A tryptophan on a short helix, with aromatic neighbours nearby, marks the site considered here on an LRAT domain-containing protein. The binder is a helical minibinder of 71 residues. Every structure and binding outcome below comes from computation, not from experiment.

Target sequence: MGNVQNRFTSVDKVLLKCEPGDLIEILHPHSSFNHWAVYVGEGTVIHVRQPWIRRESLQSAAGLGRENYCAKLVRINNYKHIRVLKQAPQSAQKIVESAKEQLGMEWYNMQFYGCEMFAVRCRFGVKVDIWKEFYKSTEIERPSDTAVALSNPLVTYGHQQHEF

Starting binder: QDLNRELDFDEFKETAKRDLTERLKAAGGNSDDAFELMQSIFKTLFEVFVLYKRNGQRFTLATFREVAARL

Backbone model:
Amino acid sequence: MGNVQNRFTSVDKVLLKCEPGDLIEILHPHSSFNHWAVYVGEGTVIHVRQPWIRRESLQSAAGLGRENYCAKLVRINNYKHIRVLKQAPQSAQKIVESAKEQLGMEWYNMQFYGCEMFAVRCRFGVKVDIWKEFYKSTEIERPSDTAVALSNPLVTYGHQQHEF
Amino acid sequence: QDLNRELDFDEFKETAKRDLTERLKAAGGNSDDAFELMQSIFKTLFEVFVLYKRNGQRFTLATFREVAARL
């Protein structure tokens, strides 16, 4: 698999290419946080859709027919986590089985690490903590302007960090 | 509770989990919108924590509370 992330595109185009075990990233136009799901075949995904882990069509997960006429863009993204994890994904069969075993469960352990952690653990194993791996690797490419402002005490009181 | 003790990453995670769980309960919801908001706040808190560590700054429980209050 290549190291280049796919472009976001229509659900229909992704459905032509995705295979069971793929991770699907769903663009969230009004959030700094995208949604993640596990593709399990036959046009369907398993994901955290609060309050539980559920199966539904990728079309439904992307909001088709439930919002205005603009469907959410999606992509296959098996590459984001490989940069920080030094292990192969599980087999497609194990990935799908892991997702199916959790159907109907409430996602309490990682509610705030949420849908991404669920998908990653299906693909790479239940003991993975992807946020800890991001922290260890220092892989924050472009922190939000809000985070930058809040990380500098002088931005809270002024422009630059100074001793006084 | 020692407000001046520096948090490591695991302590940061648990502190953030408690704070965001309480916010979710106060919002009275299990809606996708509420969880999306909490995940966005977590991502910002995570970024602040990493930036503090990169800059050699102490991220304490007091720091967490001050930053979280602005989110």

Each variant mutates the current lead, initially the starting binder, and is compared with it.

True or false: does mutating Lys13 to Ile, in the binder's first helix, weaken binding?

Prediction: False, binding strengthens, and Ile13 is carried forward. Lys13 lies against target Tyr113 and forms a salt bridge with Asp129. Isoleucine keeps only the Tyr113 contact, which binder Lys17 now shares. A nonpolar side chain beside this ring may be worth more than the charge pair.

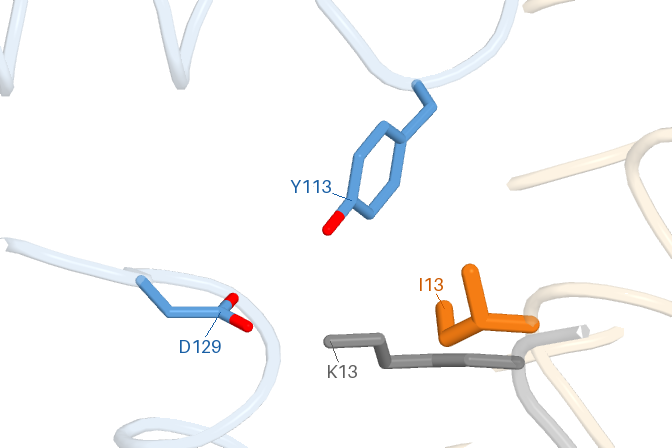
Lys13 to Ile, with the old side chain gray, the new one orange, and target Tyr113 and Asp129 blue. Here and below, any dashes link polar atoms that lie close in one sampled model; some don't hold up in repeat predictions, and the text doesn't count them.

Does Phe9 to Met, also in the first helix, improve binding?

Prediction: No, binding is far worse. Phe9 rests against target Trp131, Lys132 and Tyr135, whereas the methionine variant cannot be placed reliably. A flexible chain probably replaces that flat ring poorly.

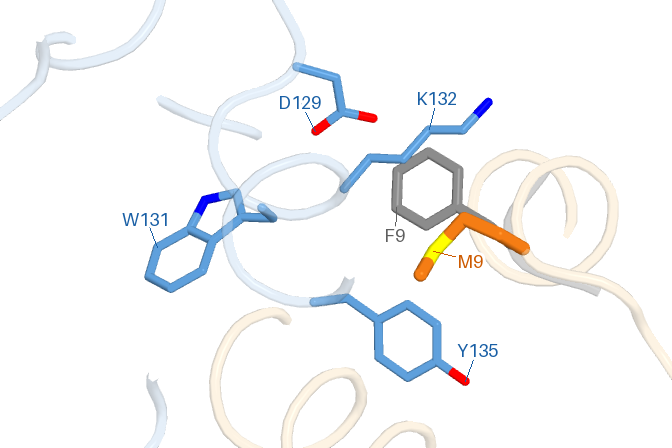
Phe9 to Met beside target Trp131, Lys132 and Tyr135.

Does Phe9 to Tyr favour or disfavour binding?

Prediction: It favours binding, and Tyr9 joins the current lead. The ring keeps its neighbours, while new hydrogen bonds reach target Asp129 and the backbone of Lys132. The hydroxyl appears to add polar anchoring without sacrificing aromatic packing.

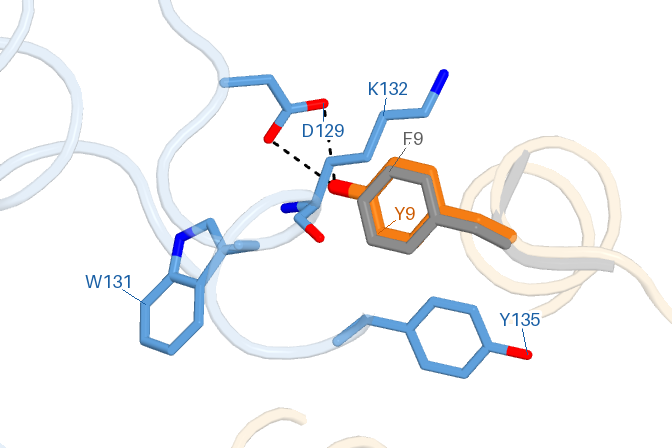
Phe9 to Tyr with target Asp129, Trp131, Lys132 and Tyr135.

Should we expect Leu20 to Arg, Leu24 to Phe and Gln39 to His together to leave binding intact, or change it?

Prediction: They change it, much for the worse, leaving no dependable bound structure. In the current lead, both first-helix leucines touch target Phe112. Gln39, in the second helix, meets target Phe33 and Phe112 and hydrogen-bonds to the Gln111 backbone. Added charge or bulk may disturb this patch, but no single mutation can be blamed.

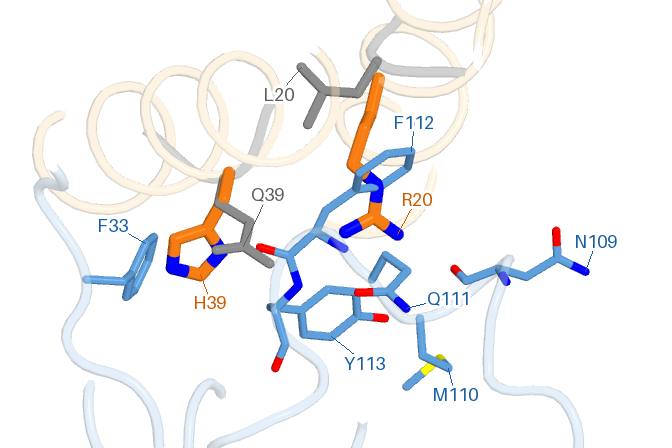
Gln39 to His and Leu20 to Arg, overlaid on the earlier pose near target Phe33, Gln111 and Phe112.

What does Leu51 to Ile, in the second helix, do to the strength of the complex?

Prediction: Nothing notable, so Leu51 stays. Both side chains contact target Ala147, Val148 and Ser151, and isoleucine trades Ile140 for Pro143. This surface seems to accept either shape.

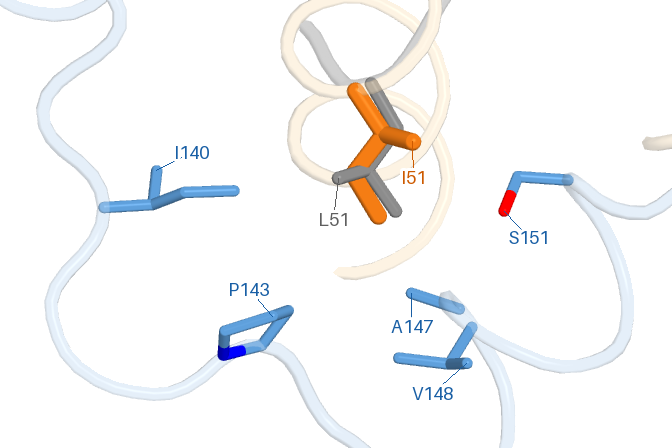
Leu51 to Ile among target Ile140, Pro143, Ala147, Val148 and Ser151.

How does Phe46 to Tyr, in the second helix, compare with the current lead in affinity?

Prediction: It falls far short and is set aside. Phe46 nestles among target Trp131, Phe134 and Tyr135. A hydroxyl can be costly among such rings unless it finds a partner, but this variant's placement is too uncertain to show a cause.

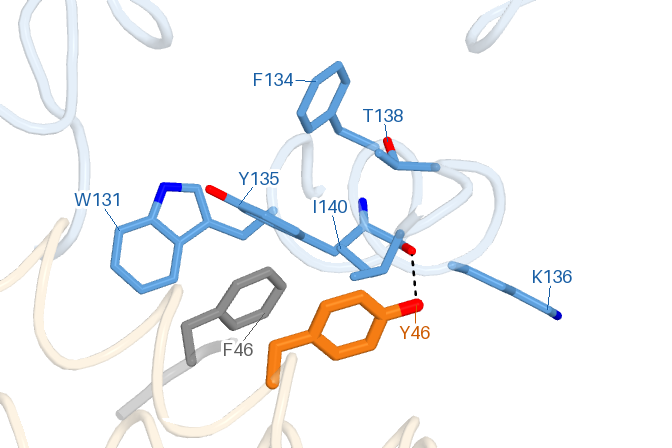
Phe46 to Tyr beside target Trp131, Phe134 and Tyr135.

True or false: does Phe35 to Lys, early in the second helix, weaken binding?

Prediction: True, and greatly. Phe35 leans on target Gln50 and Gln111, and with lysine no convincing complex emerges. Although glutamines are polar, their flat amides and methylene groups may suit a broad ring better than a charged chain.

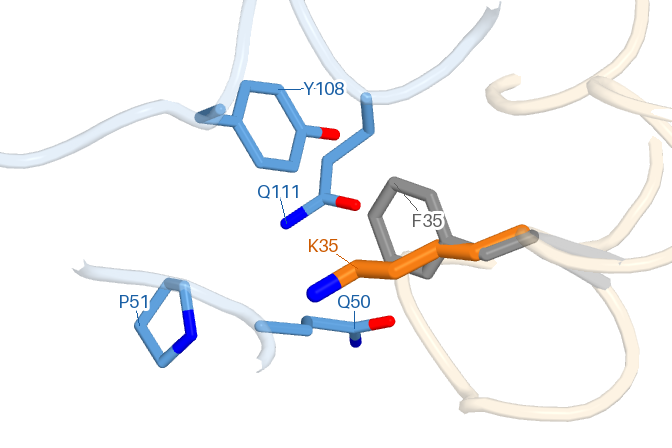
Phe35 to Lys, overlaid on the earlier pose near target Gln50 and Gln111.

Does Phe46 to Asp make the binder hold the target better?

Prediction: No, binding drops sharply, and the binder's position becomes uncertain. Aspartate probably cannot cover target Trp131, Phe134 and Tyr135 as the ring does, and burying its charge would be costly.

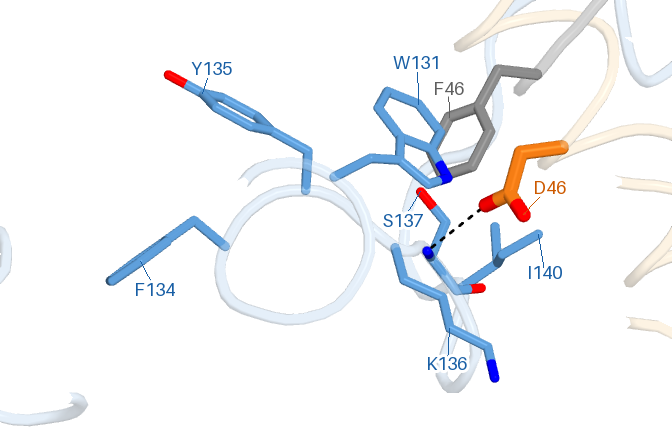
Phe46 to Asp beside target Trp131, Phe134 and Tyr135.

Do Asp32 to Phe, Glu47 to Gly and Val50 to Pro, all in the second helix, favour or disfavour binding?

Prediction: They strongly disfavour it, and no trustworthy arrangement remains. Binder Asp32 only grazes target Gln50, but Glu47 hydrogen-bonds to target Ser144 and lies along Ile140, Pro143 and Ala147. Binder Val50 meets target Tyr135, Thr138 and Ile140. Glycine and proline could both cost contacts and destabilize the helix, though the three effects cannot be separated.

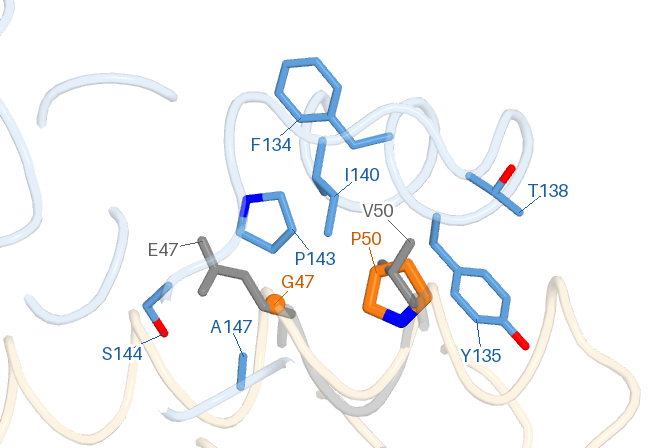
Glu47 to Gly and Val50 to Pro, overlaid on the earlier pose near target Tyr135, Ile140 and Ser144.

Should we expect Tyr9 to Lys to preserve binding, or change it?

Prediction: It changes it greatly, for the worse, with no reliable fit to the target. Lysine could in principle pair with target Asp129, but that apparently cannot replace tyrosine's hydrogen bonds and its packing against Trp131 and Tyr135.

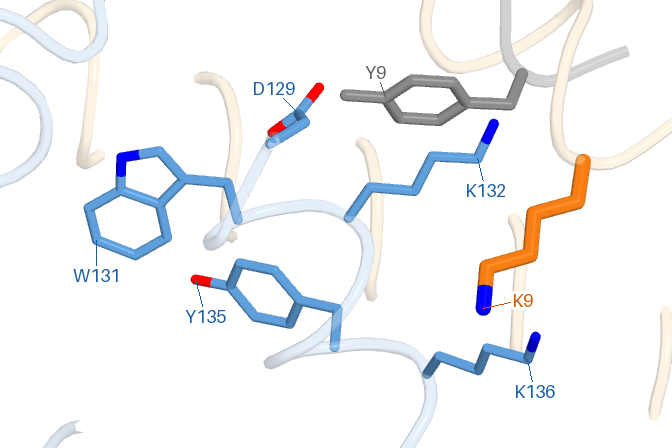
Tyr9 to Lys with target Asp129, Trp131, Lys132 and Tyr135.

What does Phe49 to Tyr, in the second helix, do to the strength of the complex?

Prediction: It weakens it, so Phe49 stays. Either ring rests on target Tyr135, and the contacts do not explain the loss.

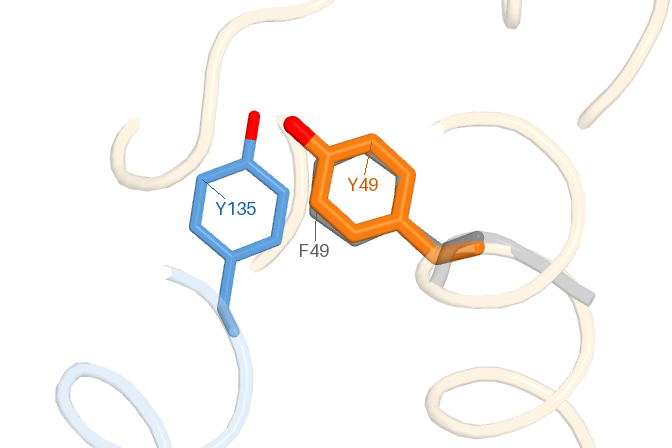
Phe49 to Tyr beside target Tyr135.

How does a variant combining Lys17 to Ser, Phe46 to Tyr and Leu51 to Ile compare with the current lead in affinity?

Prediction: It outperforms the current lead, and all three mutations are carried forward. Binder Tyr46 touches target Trp131 and hydrogen-bonds to the backbones of Trp131 and Tyr135, while Ile51 reaches target Pro143. In the first helix, Lys17 skims target Asn109, Phe112 and Tyr113, and serine skims only Phe112. Elsewhere, binder Asp10 gains a salt bridge to target Lys132, and binder Thr21 a hydrogen bond to target Gln111.

Alone, Tyr46 is predicted to be very harmful and Ile51 neutral, while Ser17 is untested. The mutations therefore seem to depend on one another, perhaps through a small adjustment that lets the hydroxyl find partners.

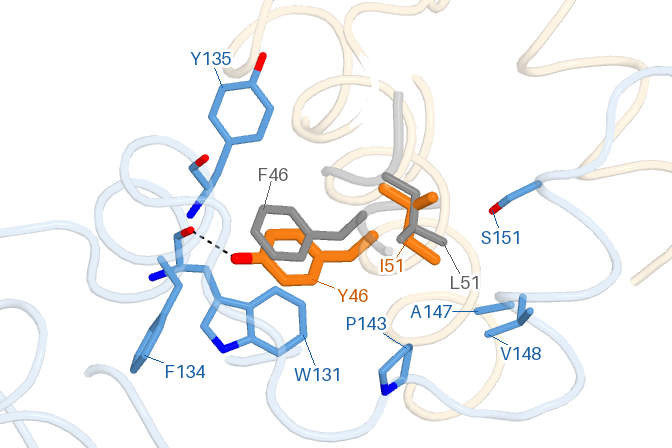
Leu51 to Ile and Phe46 to Tyr with target Trp131, Tyr135, Pro143 and Ala147.

True or false: do Tyr9 to His, Asp33 to Ser and Glu36 to Leu together weaken binding?

Prediction: True, by a wide margin. Histidine still touches target Trp131 and Lys132, but lacks the hydrogen bonds that tyrosine now makes to Tyr113, Asp129 and the Lys132 backbone. In the second helix, Asp33 and Glu36 both pair with target Arg66, and Glu36 also with target Lys72. Those salt bridges vanish, so losses on both helices probably contribute.

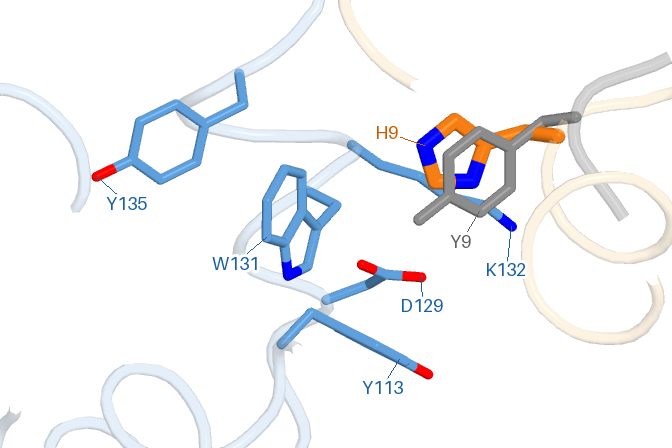
Tyr9 to His with target Tyr113, Asp129, Trp131 and Lys132.

Do Tyr9 to Phe, Ser17 to Gly and Asp33 to Leu improve binding?

Prediction: No, binding is much weaker. Phenylalanine keeps its packing against target Trp131, Lys132 and Tyr135 but gives up the hydrogen bonds. Binder Gly17 and Leu33 make no lasting contact, and target Arg66 loses its salt bridges to binder positions 33 and 36. Lost polar contacts and a glycine-loosened helix may share responsibility.

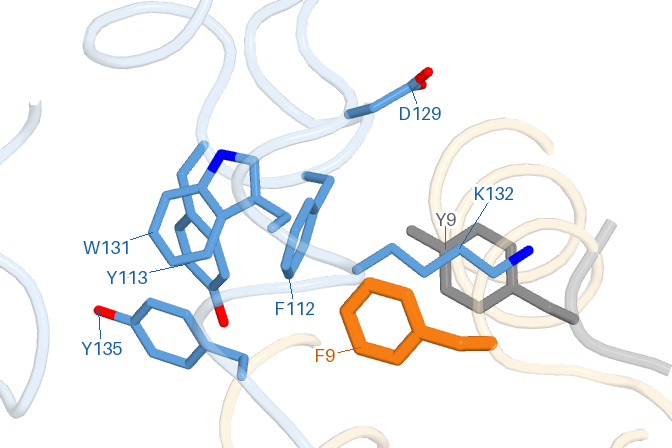
Tyr9 to Phe with target Tyr113, Asp129, Trp131 and Tyr135.

Does returning Tyr46 to Phe favour or disfavour binding?

Prediction: It disfavours binding, so Tyr46 stays. Phenylalanine contacts target Trp131, Phe134 and Tyr135 but cannot make tyrosine's hydrogen bonds to the backbone. The polar links from binder Asp10 and Thr21 also disappear. This isolates the hydroxyl, which appears helpful here despite being harmful in the earlier background.

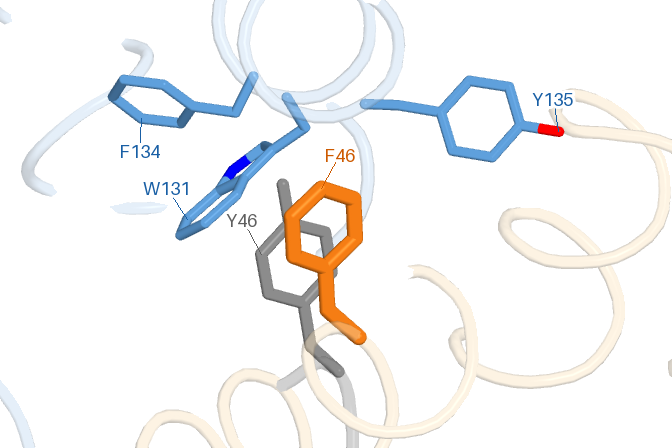
Tyr46 to Phe beside target Trp131, Phe134 and Tyr135.

Should we expect Tyr46 to Lys to leave binding intact, or change it?

Prediction: It changes it, much for the worse. Lysine hydrogen-bonds to target Gln111 instead of the Trp131 and Tyr135 backbones. The binder shifts, and its Tyr9 leaves target Asp129 and Trp131. A ring at position 46 probably helps keep the interface aligned.

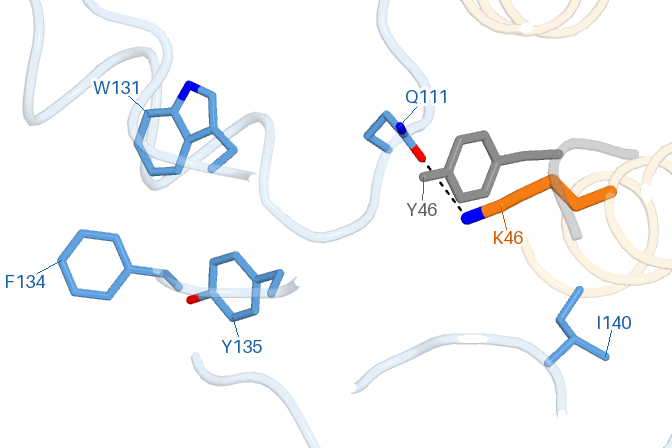
Tyr46 to Lys with target Gln111, Trp131, Phe134 and Tyr135.

The best design overall carries Phe9 to Tyr, Lys13 to Ile, Lys17 to Ser, Phe46 to Tyr and Leu51 to Ile. It is predicted to bind far better than the starting binder, with a confidently modelled interface.

Final binder: QDLNRELDYDEFIETASRDLTERLKAAGGNSDDAFELMQSIFKTLYEVFVIYKRNGQRFTLATFREVAARL

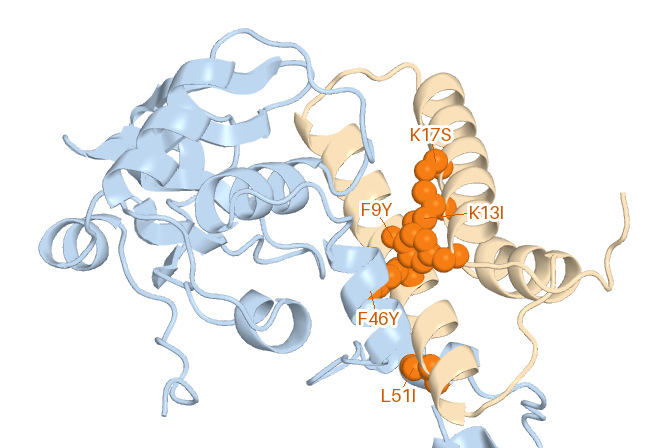
The final complex, with the target pale blue, the binder pale orange and the mutated side chains as orange spheres.

For this target, the predictions favour aromatic rings at binder positions 9 and 46, around target Trp131 and Tyr135. Tyrosine is preferred at 9, where it reaches target Asp129, but at 46 it is favoured only in the design that also has Ser17 and Ile51. The predictions also favour isoleucine at 13 and phenylalanine at 35 and 49, and accept leucine or isoleucine at 51.

Less directly, the combined variants support keeping binder Leu20 and Gln39 against target Phe112, acids at 33 and 36 facing target Arg66, and binder Glu47 and Val50 along the target loop around Ile140. The predictions argue against charges at 9, 35 or 46, against methionine at 9, and, more tentatively, against glycine or proline within the contacting helices.